Designing a minibinder against RuvC

The target is the bacterial crossover junction endodeoxyribonuclease RuvC: MSSARWLRKSFSRSREKNNDPRPEMIILGIDPGLTTTGFGGIRCVHTTPSLITCGSIKTSPREHISRRLFQIHTDINTVINSLRPDLIAVEKAFSLVRYPRAGILLGGVLGIIYLSVFNQNVPMIELTPKEIKNALAGYGGAGKLQIKSAIKRALGVTNIHSSHASDALAVALTAFYRERGRRNR

The starting binder has 68 residues: MEIFLLHNGKIYEYKTVEEAAKALEENPEGIIVVTNPDPNGKPLSKEELDEFFEAVEILEKKRDELFK

Modelled complex:
Amino acid sequence: MSSARWLRKSFSRSREKNNDPRPEMIILGIDPGLTTTGFGGIRCVHTTPSLITCGSIKTSPREHISRRLFQIHTDINTVINSLRPDLIAVEKAFSLVRYPRAGILLGGVLGIIYLSVFNQNVPMIELTPKEIKNALAGYGGAGKLQIKSAIKRALGVTNIHSSHASDALAVALTAFYRERGRRNR
Amino acid sequence: MEIFLLHNGKIYEYKTVEEAAKALEENPEGIIVVTNPDPNGKPLSKEELDEFFEAVEILEKKRDELFK
Repeated sequence: MSSARWLRKSFSRSREKNNDPRPEMIILGIDPGLTTTGFGGIRCVHTTPSLITCGSIKTSPREHISRRLFQIHTDINTVINSLRPDLIAVEKAFSLVRYPRAGILLGGVLGIIYLSVFNQNVPMIELTPKEIKNALAGYGGAGKLQIKSAIKRALGVTNIHSSHASDALAVALTAFYRERGRRNR
Repeated sequence: MEIFLLHNGKIYEYKTVEEAAKALEENPEGIIVVTNPDPNGKPLSKEELDEFFEAVEILEKKRDELFK
């Protein structure tokens, strides 16, 4: 069963009656991770983002890598099918020389996510941590506190705790701000 | 606020964070999803958003404890 009932309400509106189109876009942000992959979906109407959903996918470190990747693939497809986003934004992490095995494993996670997005025919953008920090805090060296503050202001929340889900919302918000800039041209 | 757990391709809905946390004891893997029940309606209030993110935190902490 899909979770389509949580997404079916009025999302399919394409036009206003009076020839003043109401742009509506659903953006899914993804924070990849082998143990935990975060996701966050926002609805963007005009200049205002609002929260639809967020959560995370967790795999067991005691399982073989192939089974963990299969679970992420299966679960991310469920999220995409349920949310039916217009755009998916994925955080692209850089491999660090000090942690080459971790970089290789993260590359595997990214690969299956890219494949899932392609198979669902949803447009995708990749965002680096620097691009996210720059978009949300105004410079690429922003710390976690500045990023949290930007999420709070954008979504209107008082308290946010660090989580893979909140990181994924940061990715989604960055994509929204980039799309808003494109539309102003 | 709506809470779903997805396990083995099946979706389970829970009315409260406490019910979902209890269900995680039986099936701790898979997806935790927290959702705005009316995303086209009035935006969630600050209090509702705080409850939303608190729910996410409680469920994630519970799951982390179960994985050790």

The site centers on an exposed target strand running from Ser50 to Lys58. The binder's third strand pairs with it, while the binder's second helix lies across target Leu51, the loop around Val157, and Lys58. A target helix carrying Asp75 borders the site. All structures and outcomes here are computed predictions, not measurements. Each mutant is made from and compared with the template, the best design so far.

Does F4I damage predicted binding? It doesn't; binding is about the same, and the template stays. In the binder's first strand, Phe4 rests against target Trp6, and isoleucine does likewise. A few hydrogen bonds shift or drop out elsewhere, but this hydrophobic contact apparently needs no aromatic ring from the binder.

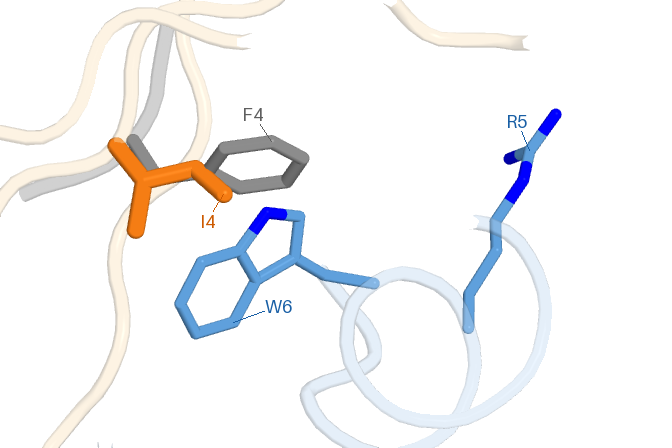
F4I near target Arg5 and Trp6, with the old side chain gray, the new one orange and target residues blue. These views use one predicted model apiece and draw its polar contacts as dashes; some don't hold up in repeat predictions, and the text doesn't count them.

Does G30A leave predicted binding unchanged? No, it goes down, so glycine stays. Binder Gly30, in the loop before the third strand, shares a backbone hydrogen bond with target Lys58. Alanine holds no lasting contact, and binder Leu6 loses target Thr78. The loop may need a backbone shape that glycine adopts more easily.

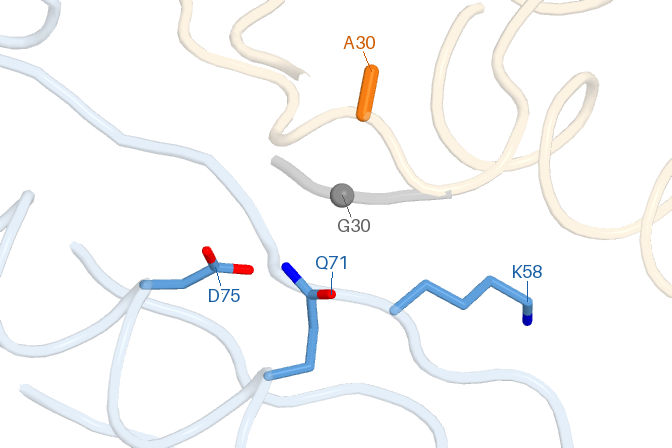
G30A with target Lys58, Gln71 and Asp75.

In what direction, if any, would F67K move predicted binding? Sharply downward, and the mutation is dropped. Near the end of the binder's second helix, Phe67 lies against target Lys58, Thr59 and Ser60. The mutant cannot be placed reliably on the target. Plausibly, lysine both removes a broad packing surface and brings positive charge too near target Lys58 and Arg62.

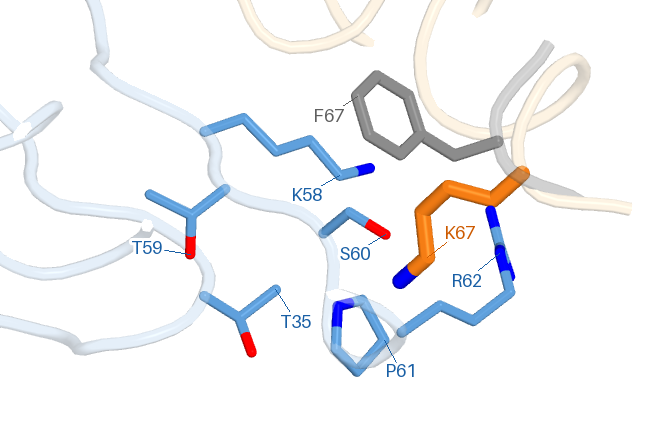
F67K with target Lys58, Thr59, Ser60 and Arg62.

Is L49Y expected to damage binding? It is; binding suffers greatly, and leucine is retained. Leu49, early in the binder's second helix, nestles against target Leu51, Gly156 and Val157. No dependable bound arrangement emerges with tyrosine, whose larger, polar-tipped ring may not fit this hydrophobic patch.

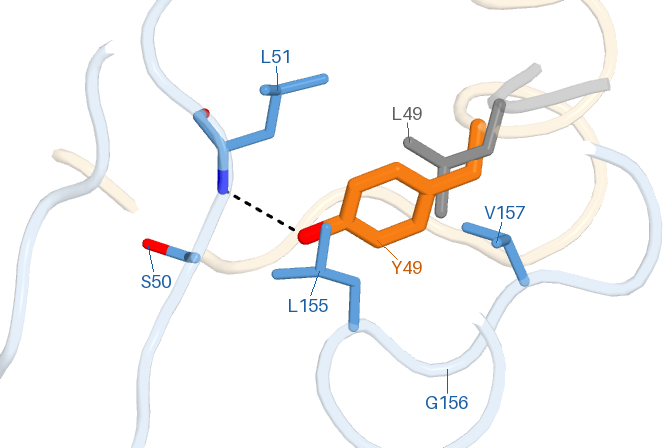
L49Y with target Leu51, Gly156 and Val157.

Does D50E leave modeled binding unchanged? No, it falls, and the template stands. From the binder's second helix, Asp50 hydrogen-bonds to the backbone of target Thr158 and Asn159 and to the Thr158 side chain. Glutamate keeps only the side-chain bond. Since the charge is the same, its extra length is the likely problem.

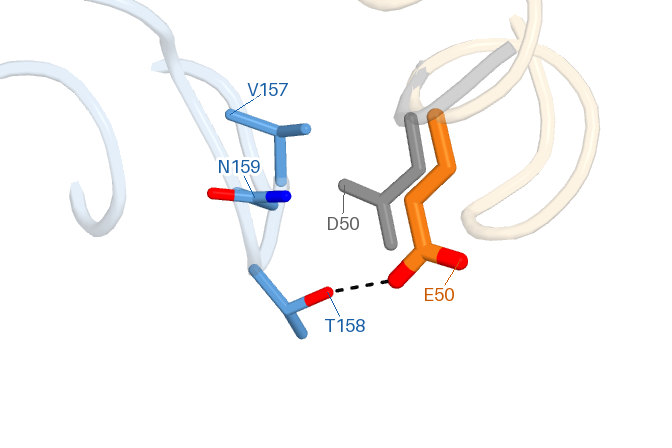
D50E with target Val157, Thr158 and Asn159.

Which way, if any, would N36P, N40D and F67E together move predicted binding? Far downward, and the set is discarded. In the template, binder loop residue Asn36 hydrogen-bonds to the backbone of target Leu51 and Ile52, and binder Asn40 to that of target Ser10. The mutant's placement is uncertain. Proline lacks a backbone hydrogen to donate, and the Phe67 ring is lost again, but no single mutation can be blamed.

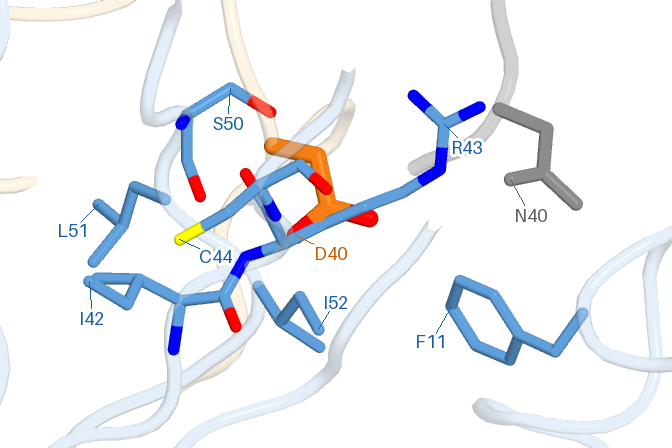
N40D, with the mutant laid onto the template's pose, near target Phe11, Arg43 and Ile52.

Does P37V harm computed binding? It does, severely, so proline stays. Binder Pro37 has no persistent target contact, yet the valine mutant finds no reliable fit. Contacts do not explain this; perhaps proline's rigid ring shapes the loop leaving the third strand.

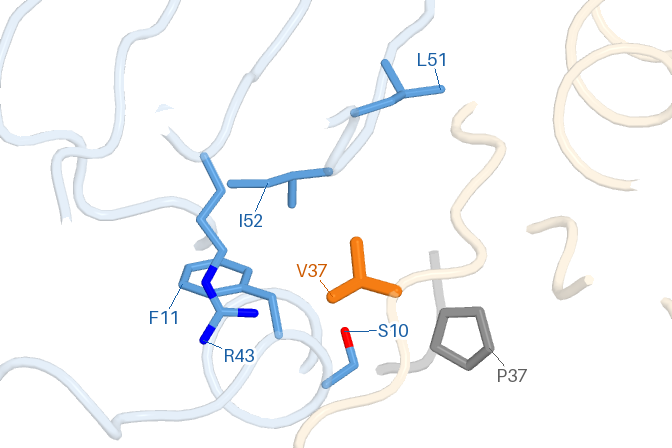
P37V with target Ser10, Phe11, Arg43 and Ile52.

Does T35S leave predicted binding unchanged? No, it goes up greatly, and this mutant becomes the template. In the binder's third strand, Thr35 touches and hydrogen-bonds to target Thr53. Serine keeps that bond and adds one to target Trp6, while binder Ile11 gains contact with target Arg5. Removing the methyl group may give the hydroxyl room to reach both partners.

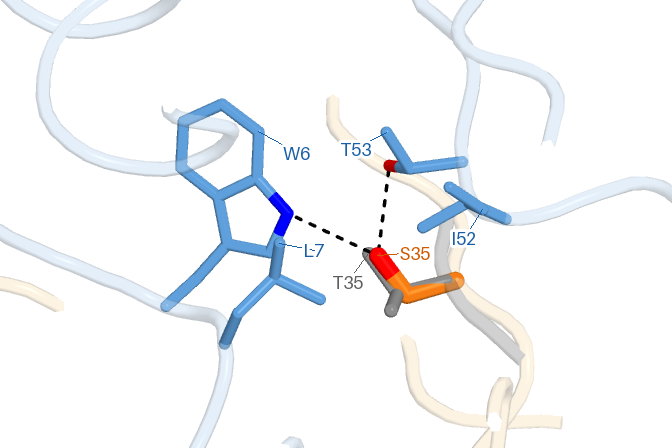
T35S with target Trp6 and Thr53.

In what direction, if any, would L6I, H7R and I31M move modeled binding? Upward, and all three enter the template. In the binder's first strand, position 6 touches target Trp6 before and after, and position 7 has no regular partner. In the third strand, Met31 keeps isoleucine's contacts with target Phe39 and Asp75 and adds Ile57, Thr78 and Val79. The longer, flexible side chain may fill this space better, though its contribution is not isolated.

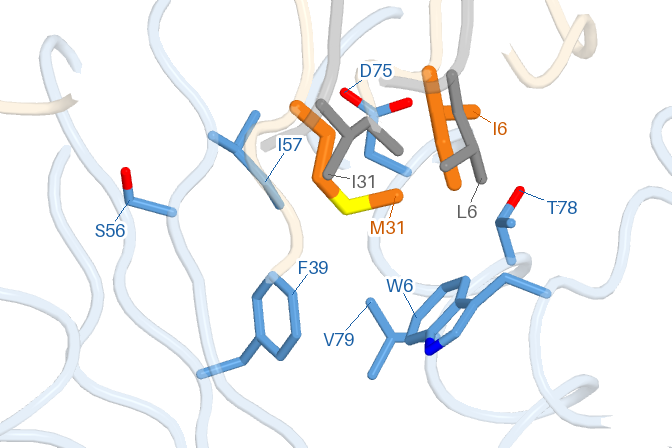
I31M and L6I with target Trp6, Phe39, Ile57, Asp75, Thr78 and Val79.

Do the reversions R7H, M31I and S35T damage predicted binding? They do; binding suffers, and the template is kept. Binder position 7 still has no partner, and Ile31 here reaches the same target residues as methionine, which weakens the space-filling argument. Binder Thr35 touches target Trp6 but loses the hydrogen bond to it. That fits the earlier preference for serine, although the three effects cannot be separated.

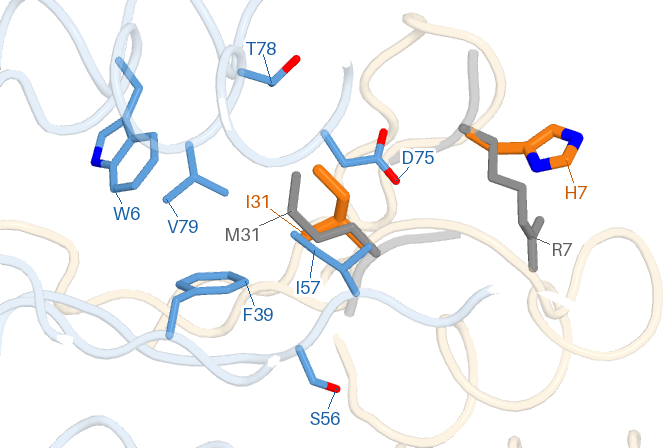
M31I and R7H with target Trp6, Phe39, Ile57 and Asp75.

Does L44V leave computed binding unchanged? No, it drops steeply, so leucine remains. Binder loop residue Leu44 only grazes target Leu51, and valine loses even that. Binder Gly30, Asn40 and Leu49 also lose contacts with target Lys58, Phe11 and Gly156, respectively. These scattered losses suggest that Leu44 helps hold the binder in shape.

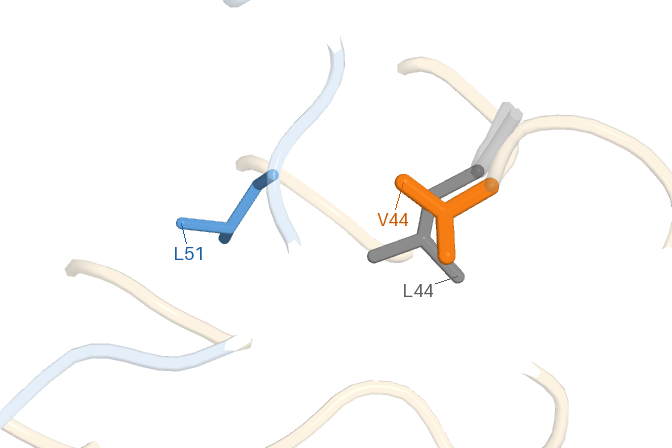
L44V with target Leu51.

Where, if anywhere, would I32H, L44G, E60Y and R63Y take predicted binding? Far downward, and none is kept. In the template, target Ser56 hydrogen-bonds with the backbone of binder Ile32 and with Glu60 and Arg63 on the binder's second helix. The mutant yields no trustworthy complex. Crowding around Ser56 could contribute, as could replacing the already sensitive Leu44.

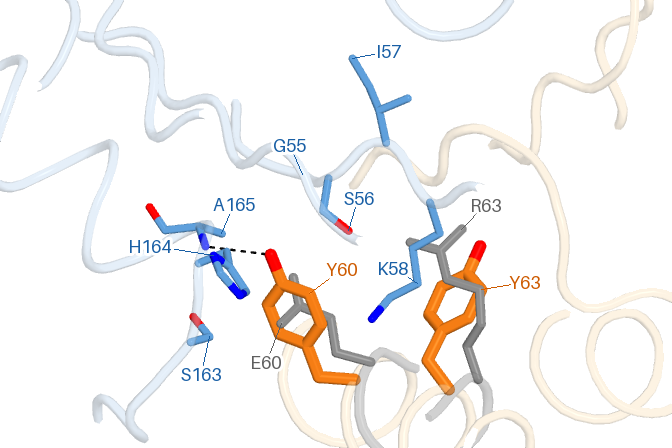
E60Y and R63Y with target Ser56, Lys58 and His164.

Are N40M, F52N, E57Q and R63Y expected to damage binding? They aren't; binding is about level, and the template stays. Binder Met40 gives up a hydrogen bond to target Ser10 but spreads from Phe11 onto Ser14, Arg15, Glu24 and Arg43. On the binder's helix, Asn52 keeps target Leu51 but loses Thr53 and Cys54. Binder Gln57 and Tyr63 still touch target His161 and Lys58, respectively, but the old hydrogen bonds at those positions are gone, as is that of binder Gly30. Gains may offset losses, or these contacts may matter little.

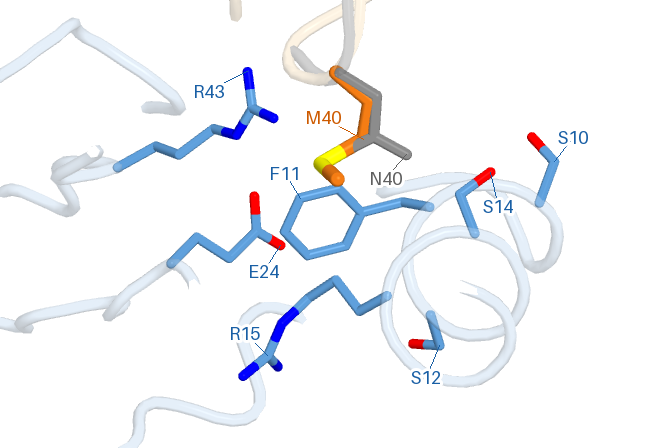
N40M with target Phe11, Ser14, Arg15, Glu24 and Arg43.

Do P28K, M31S, N40D and V56L leave predicted binding unchanged? No, it rises, and this mutant becomes the template. Binder Ser31 covers less surface than methionine but hydrogen-bonds to target Asp75. Binder Asp40 trades target Ser10 and Phe11 for a salt bridge with Arg43, so N40D is acceptable in this company despite the earlier triple mutant. Binder Leu56 settles against target Ser162, where valine only brushed nearby residues, and position 28 remains without a partner. Binder Ile6 also shifts from target Trp6 to Asp75 and Thr78. The new polar pairings plausibly help, but the credit belongs to the set.

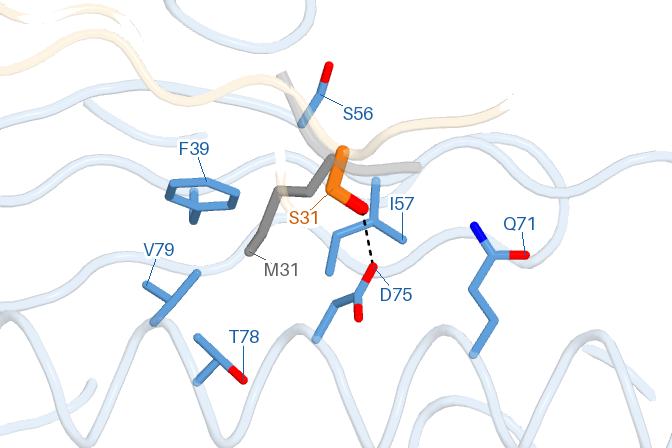
M31S with target Phe39, Ile57, Asp75 and Thr78.

In what direction, if any, would R63S move modeled binding? Neither way; it stays roughly put, and the template keeps arginine. Binder Arg63 hydrogen-bonds to target Ser56 and leans on Lys58, whereas serine scarcely reaches Lys58. Those contacts appear dispensable, perhaps because binder Glu60 and Asp64 engage the same target residues.

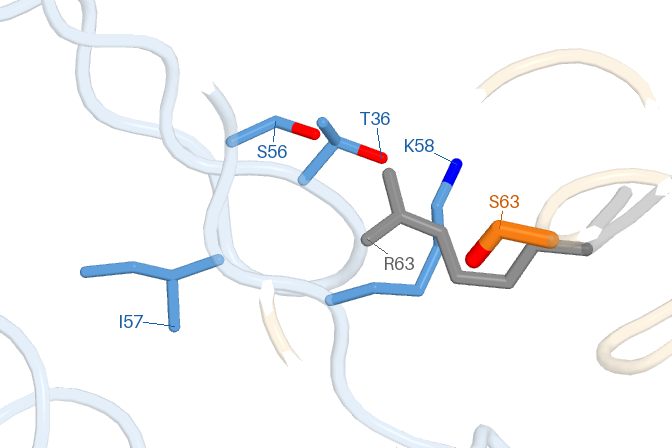
R63S with target Ser56, Ile57 and Lys58.

The best design carries L6I, H7R, P28K, I31S, T35S, N40D and V56L, and is predicted to bind far better than the start, with a confidently modeled interface: MEIFLIRNGKIYEYKTVEEAAKALEENKEGSIVVSNPDPDGKPLSKEELDEFFEALEILEKKRDELFK

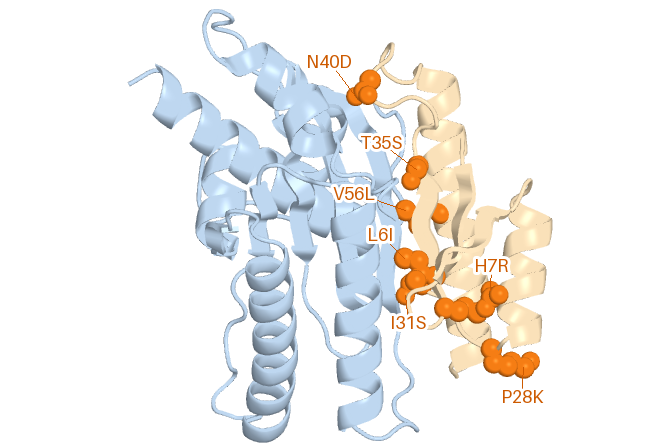
The final complex, with the target pale blue, the binder pale orange and side chains that differ from the start as orange spheres.

Against RuvC, the predictions favor a binder whose residues 32 to 36 pair backbone to backbone with target Ser56, Cys54 and Ile52. Serine at binder position 35, beside target Thr53, is the one improvement traced to a single mutation. Along the helix, they favor leucine at 49 against target Leu51 and Val157, phenylalanine at 67 against target Lys58 to Ser60, and aspartate over glutamate at 50, although its contacts do not persist in the final complex. Binder Phe53 also occupies the hydrophobic patch but is untested. Serine at 31 facing target Asp75, aspartate at 40 facing target Arg43 and leucine at 56 are favored as part of a group, while positions 4 and 63 tolerate change.

The predictions disfavor tyrosine at binder position 49, a charged residue in place of Phe67, and the replacements tried for binder Gly30, Pro37 and Leu44, loop residues that seem to matter even with little direct contact with the target.